The target is a thioesterase domain-containing protein from Bacillaceae.

Target sequence: MEHNNRMNPFRRYLGLKDFKSRDGFFEVRIDIFPDLLNFSGNVHGGVIASLVDMSIGNAVHPVLNENQYSTTVELKINYLKPLNGKTFTARSCLLHKGKTLLVGKADIFNEHDQLVATGTATFMILNKYNKKL

Starting minibinder, 66 residues: MTIKFEDYGDGYMEVTITDDGQQVSDDIDWDPNADSDLAKREAMLAGLAEAFDMLAELKARSEAKQ

The two are predicted to dock like this:
Amino acid sequence: MEHNNRMNPFRRYLGLKDFKSRDGFFEVRIDIFPDLLNFSGNVHGGVIASLVDMSIGNAVHPVLNENQYSTTVELKINYLKPLNGKTFTARSCLLHKGKTLLVGKADIFNEHDQLVATGTATFMILNKYNKKL
Amino acid sequence: MTIKFEDYGDGYMEVTITDDGQQVSDDIDWDPNADSDLAKREAMLAGLAEAFDMLAELKARSEAKQ
């Protein structure tokens, strides 16, 4: 509840499993199911991008106070290998904690611990009372 | 160690285990229209078992890095 979004239907649809280690890394694992695959039987690049974004979002959330939210303003993905099999994992951390901008990275690993994609994202911190008045 | 279940309704809840600065979370789903008391109980037991397996996995990875 505290760091996870309570009424997030997309997260529920994907069935994400969350891991947080003592050293501060965030990991998200997903079980691969048919809806995630392209015609070649590989996980769709858009799904991978979503996991990069959401995994970095897990690292962003604890930085925000109750009057703040964030939005992704930049997302870049390098797709290195095809992704298939039974599961994959996104591992994330923050690279920069600024007053307005947070920058994070996430790496995507297949079930054999091979790196299949890497990404970065920039999140902008916004105040709930200042947005477009 | 703490174990927290959060029930969101409509056959959906989340289990979180926190132990020694490590944390795992997983979603639990059941059909709210079936025999919901039995279905809910079975889903909770299965979800808790999975969450403990996840925690064991996380602990094993931390030990292997040492």
């Amino acid at each position: 509840m505290e760091h996870n979004n309570r009424m997030n239907p997309f997260r529920r649809y994907l069935g994400l499993k969350d891991f947080k280690s003592r050293d501060g890394f965030f990991e998200v694992r997903i079980d691969i199911f048919p809806d995630l695959l392209n015609f070649s039987g590989n996980v769709h690049g858009g799904v991978i991008a979503s996991l990069v974004d959401m995994s970095i979002g897990n690292a962003v959330h604890p930085v925000l106070n109750e009057n703040q939210y964030s939005t992704t303003v930049e997302l870049k993905i390098n797709y290195l290998k095809p992704l298939n099999g039974k599961t994959f994992t996104a591992r994330s951390c923050l690279l920069h904690k600024g007053k307005t901008l947070l920058v994070g990275k996430a790496d995507i690993f297949n079930e054999h611990d091979q790196l299949v994609a890497t990404g970065t994202a920039t999140f902008m911190i916004l105040n709930k009372y200042n947005k477009k008045l | 160690m703490t174990i927290k279940f959060e029930d969101y309704g409509d056959g959906y809840m989340e289990v979180t285990i926190t132990d020694d600065g490590q944390q795992v979370s997983d979603d639990i789903d059941w059909d709210p229209n079936a025999d919901s008391d039995l279905a809910k109980r079975e889903a909770m037991l299965a979800g808790l078992a999975e969450a403990f397996d996840m925690l064991a996995e996380l602990k094993a990875r931390s030990e292997a890095k040492q």

All structures and binding changes described here are computational predictions, not measurements.

The first step makes D26G and R61Y, and the variant is predicted to bind worse than the starting design, which remains the baseline. Binder D26, on strand 3, lies against target K17, and R61, on the helix, forms a salt bridge with target E27. The variant cannot be placed reliably on the target, so blaming a lost charge pair or a more flexible strand is only an inference.

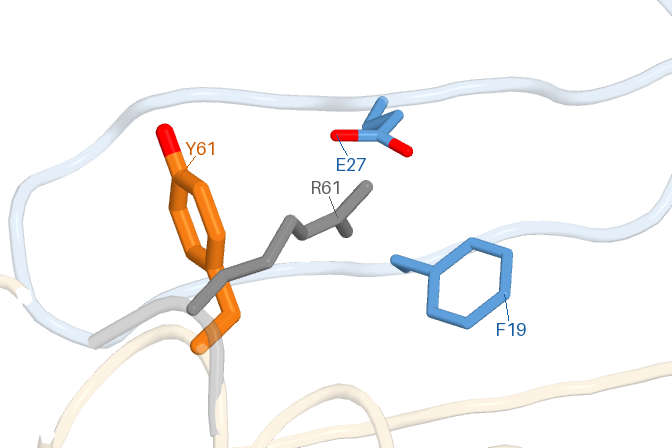
R61Y near target F19 and E27, with the old side chain gray, the new one orange and target residues blue. Each close-up shows one of several predicted models, with close polar atoms joined by dashes; some don't hold up in repeat predictions, and the text doesn't count them.

The next step, Q22Y with L58F, places predicted binding above the baseline. On strand 3, Y22 covers target S21 and R22 as the glutamine did. On the helix, F58 keeps the leucine's contacts with target F19 and S21 and also reaches K20 and F25. The aromatic rings plausibly bury more of this surface, though neither is tested alone. Both edits carry forward.

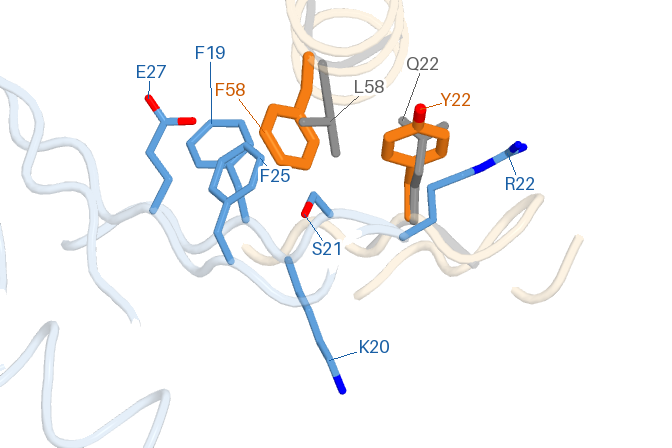
L58F and Q22Y with target F19, K20, S21, R22, F25 and E27.

For E14R with S62E, the prediction is better binding. On strand 2, E14 pairs with target R6 but sits close to the acidic D18. Arginine bridges to D18 instead, although it comes near target R11. On the helix, S62 has no stable partner, whereas E62 touches target S21 and pairs with R91, despite the nearby E27. Either new salt bridge may account for the gain, and both edits join the baseline.

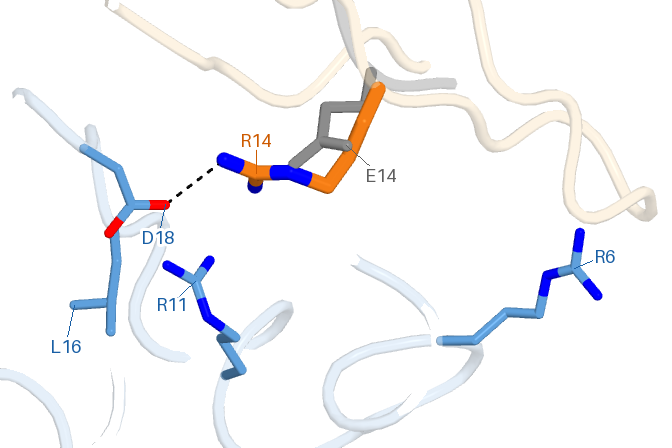
E14R with target R6, R11, L16 and D18.

With R14W and R61E, modelled binding is greatly weakened, and the baseline stands. W14 trades the bridge to target D18 for contact with F19, while E61 pairs with target K20 in place of E27. The binder also shifts: the backbone hydrogen bond from its Q23 moves from target K20 to S21. This suggests that the original charge pairs help keep the strands in register.

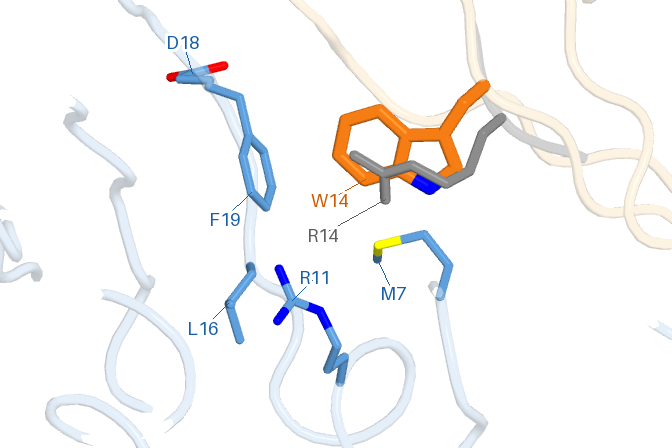
R14W with target M7, R11, L16, D18 and F19.

Here Y8M and F58V sharply lower predicted binding, and neither is kept. In the baseline, Y8 on strand 1 rests on target R6 and M7, and F58 spans target F19, K20, S21 and E27. No dependable arrangement emerges for the variant, so its contacts are unknown. Removing the rings probably costs packing at both sites.

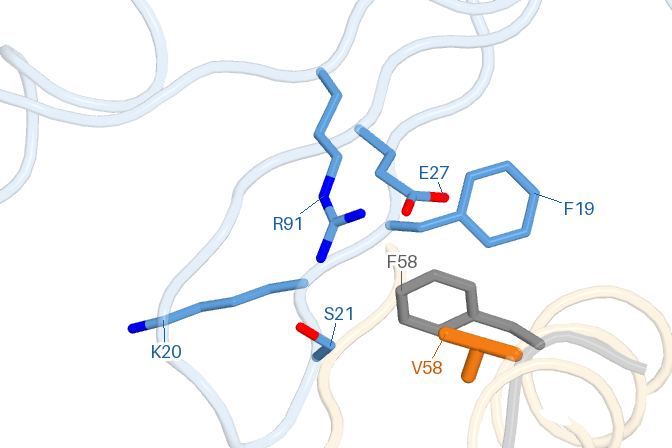
F58V with target F19, K20, S21, E27 and R91.

The variant with D20W and M54H is expected to bind worse than the baseline and is set aside. In a binder loop, D20 pairs with target R22, which tryptophan only grazes. On the helix, H54 still meets target K17 and F19, but it is more polar than methionine and may suit that patch less well. The bridge from binder D26 to target K17 also disappears.

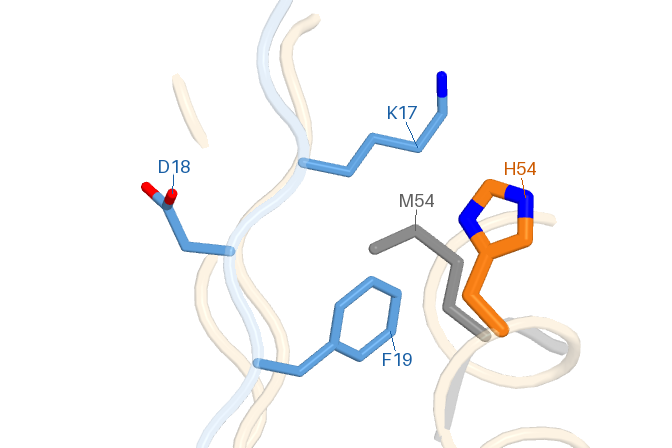
M54H with target K17, D18 and F19.

Modelling G21E with E62W places the pair below the baseline, so both are dropped. Binder G21, in a loop, makes a backbone hydrogen bond with target R22, while E21 merely lies against it. W62 keeps contact with target S21, reaches F25 and hydrogen-bonds to D23, but gives up the bridge to R91. Binder Y22 also loses its hydrogen bond to target R22. The new contacts, including a bridge from binder E63 to that arginine, apparently do not compensate.

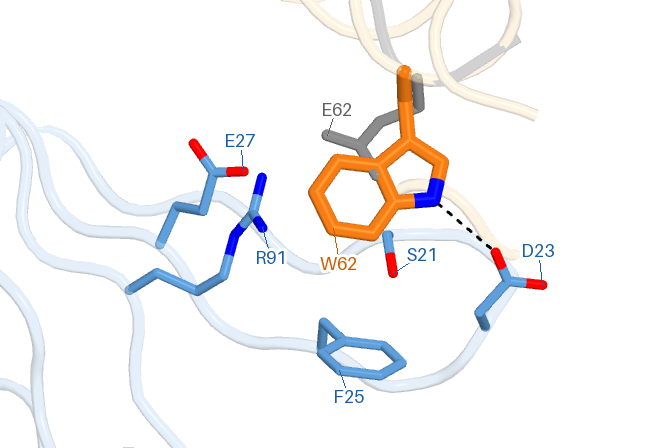
E62W with target S21, D23, F25, E27 and R91.

For the helix edits E57F and E63F, the computed call is much worse, and the baseline holds. F57 lies against target R29 and T89 but cannot replace the glutamate's salt bridge to R29. E63 only brushes target R22, and F63 finds no lasting partner. Binder Y8, M54 and F58 each lose some packing as well. The lost bridge is a plausible cause, though this step does not separate the edits.

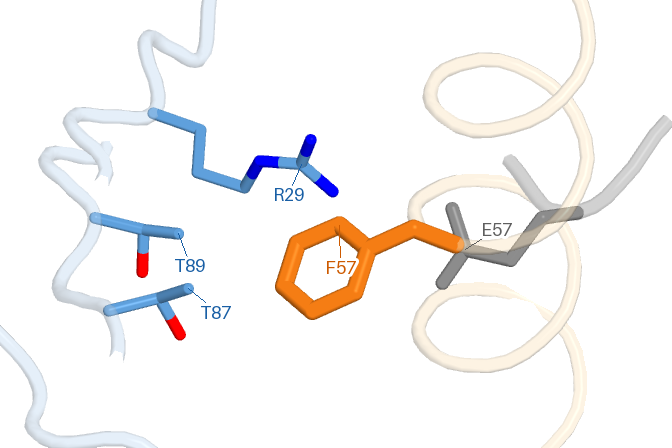
E57F with target R29, T87 and T89.

Y12E and Y22S leave predicted binding far weaker than the baseline and are discarded. On strand 2, Y12 rests against target R12. E12 keeps that contact, touches target M7 and forms salt bridges with R6 and R12, which looks favorable. S22, however, scarcely reaches the target, where the tyrosine covered S21 and hydrogen-bonded to R22. Added charge pairs seem a poor exchange for the rings.

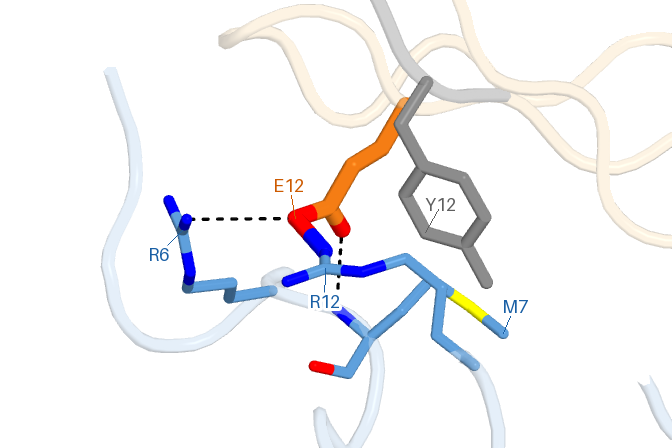
Y12E with target R6, M7 and R12.

In this step Y12Q and R61W lower modelled binding by a large margin, and neither carries forward. Q12 still lies against target R12. W61 settles on target F25 and R91 and loses the bridge to E27, while its binder neighbor E62 loses contact with target S21 and R91. The bulky ring may therefore disrupt charge pairing beyond its own position.

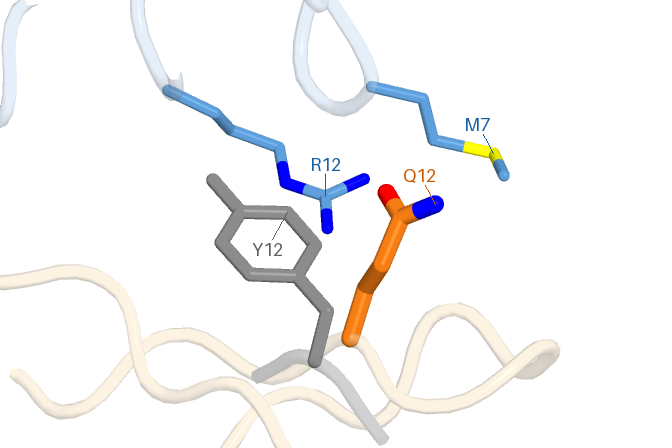
Y12Q with target M7 and R12.

The Y8E and R14M variant is predicted to bind far worse, leaving the baseline as it is. E8 retains target M7 but not R6, and M14 touches target M7 instead of pairing with D18. The binder slips again, with its Q23 bonding to target S21 in place of K20. Both variants that remove binder R14 show this slip, which hints that the bridge to target D18 sets the register.

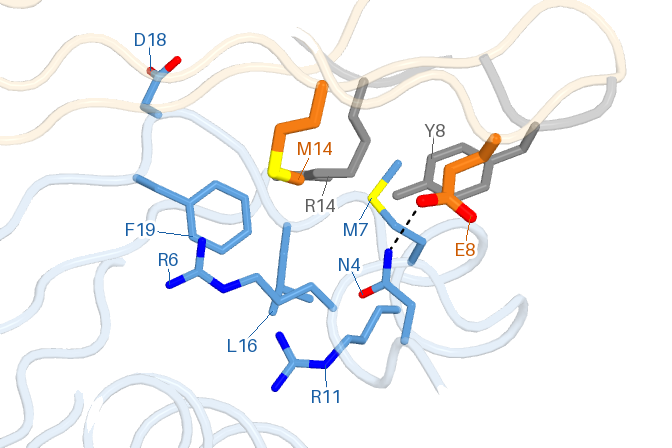
R14M and Y8E with target residues including R6, M7, R11 and D18.

E6T with D27P places computed binding above the baseline. On strand 1, E6 sits against the like-charged target E2, while T6 makes no persistent contact, which may relieve repulsion. On strand 3, D27 hardly reaches target R12 and G15, whereas the proline ring fits against G15, L16 and K17. Binder R14 gains a hydrogen bond to the backbone of target L16, though binder D26 loses its bridge to K17. Both edits are kept, and their separate contributions are unknown.

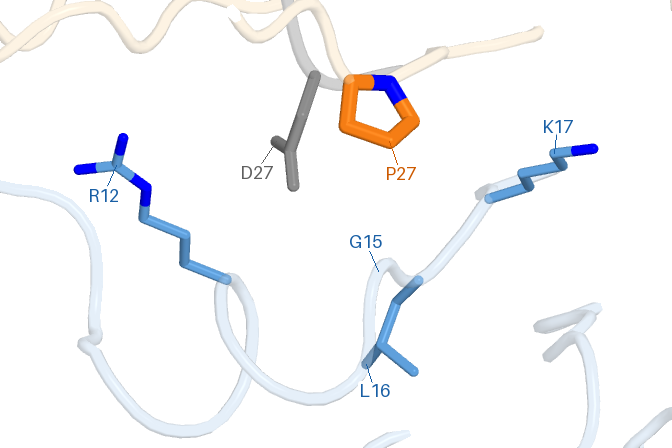
D27P with target R12, G15, L16 and K17.

For V24I with F58N, the prediction is much worse binding, and the pair is dropped. On strand 3, V24 sits on target F19, which isoleucine only skims. N58 touches target F19 and hydrogen-bonds to E27, but no longer covers K20 and S21. Binder M54 also leaves target F19, and binder E62 loses its bridge to R91. The nonpolar cluster around F19 appears to loosen.

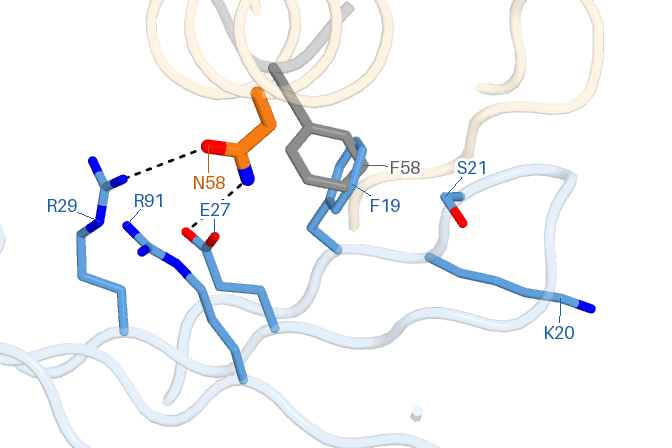
F58N with target F19, K20, S21, E27, R29 and R91.

With E50L and E62D, both on the helix, expected binding is greatly weakened, so the baseline stays. E50 pairs with target K17, while leucine has no regular partner. The shorter D62 bridges to target R22 instead of R91 and leaves S21, and binder F58 loses contact with target E27. Keeping the charge at position 62 does not preserve its contacts here, perhaps because reach matters too.

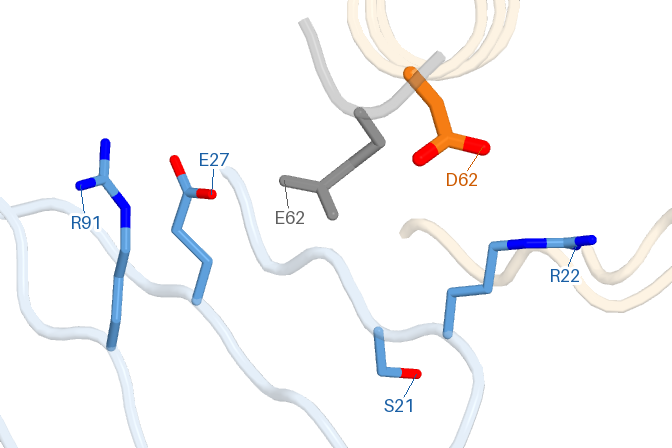
E62D with target S21, R22, E27 and R91.

Here Y12E and Q23N strongly lower predicted binding and are not adopted. Y12 now covers target M7 and R12, whereas E12 bridges to R12 but loses M7. On strand 3, N23 keeps the backbone hydrogen bond to target K20, although binder G21 loses its bond to R22. Every replacement of Y12 accompanies a large predicted loss, suggesting that the ring matters, but each comes with another edit.

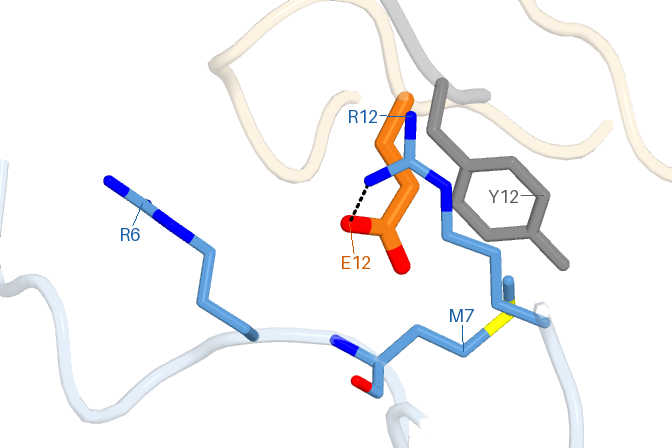
Y12E beside target R6, M7 and R12.

The variant with Q23E and F58L is modelled to bind worse, and the baseline is unchanged. E23 preserves the backbone bond to target K20 and adds contact with M1. L58 reaches only target F19, giving up K20, S21 and E27. The links from binder G21 to target R22 and from binder E62 to target R91 also go. As with valine and asparagine, a smaller side chain at position 58 seems unable to stand in for the ring.

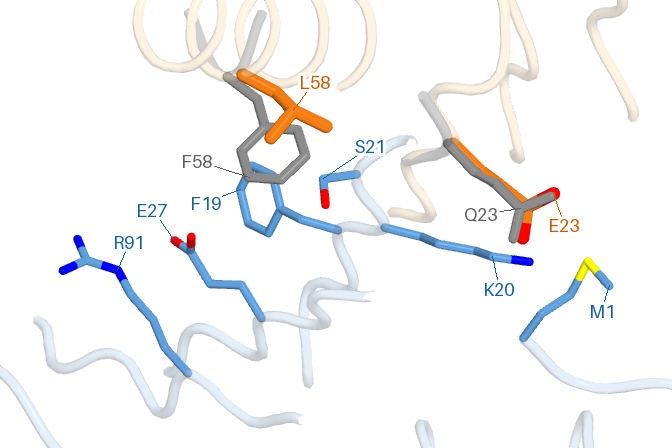
F58L and Q23E with target M1, F19, K20, S21, E27 and R91.

The best design overall carries E6T, E14R, Q22Y, D27P, L58F and S62E. It is predicted to bind far better than the start, and its interface is modelled with confidence.

Final sequence: MTIKFTDYGDGYMRVTITDDGYQVSDPIDWDPNADSDLAKREAMLAGLAEAFDMLAEFKAREEAKQ

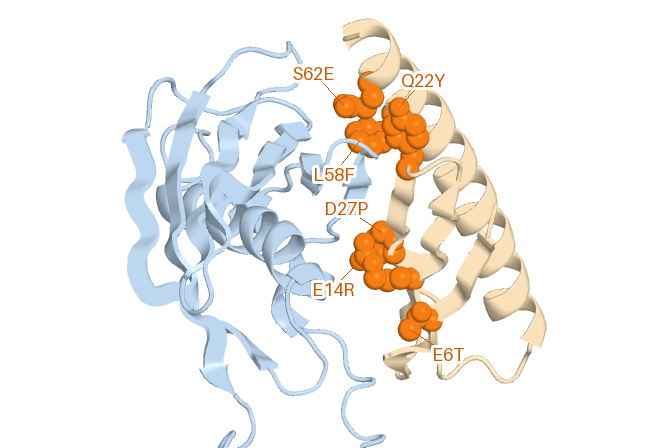
The whole final complex, with the target pale blue, the binder pale orange and the side chains that differ from the start as orange spheres.

The predictions favor a binder whose strand 3 and preceding loop pair with the target backbone, through binder G21, Q23 and S25 against target R22, K20 and D18. Around this they favor nonpolar and aromatic packing: binder V24, M54 and F58 on target F19, Y22 on target S21 and R22, P27 on target G15 to K17, and Y8 and Y12 around target R6, M7 and R12.

The favored charges match their local partners. Binder R14 and R61 face target D18 and E27, while the acidic binder residues D20, D29, E50, E57 and E62 face target R22, R12, K17, R29 and R91, respectively. A neutral residue at binder position 6 avoids placing an acid beside target E2.

Because all edits come in pairs, preferences at single positions remain inferences. With that limit, the predictions argue against replacing the rings at binder positions 8, 12, 22 and 58 with smaller or polar side chains, even for a new salt bridge. They also argue against trading established salt bridges for hydrophobic bulk, and against edits that shift the strand register.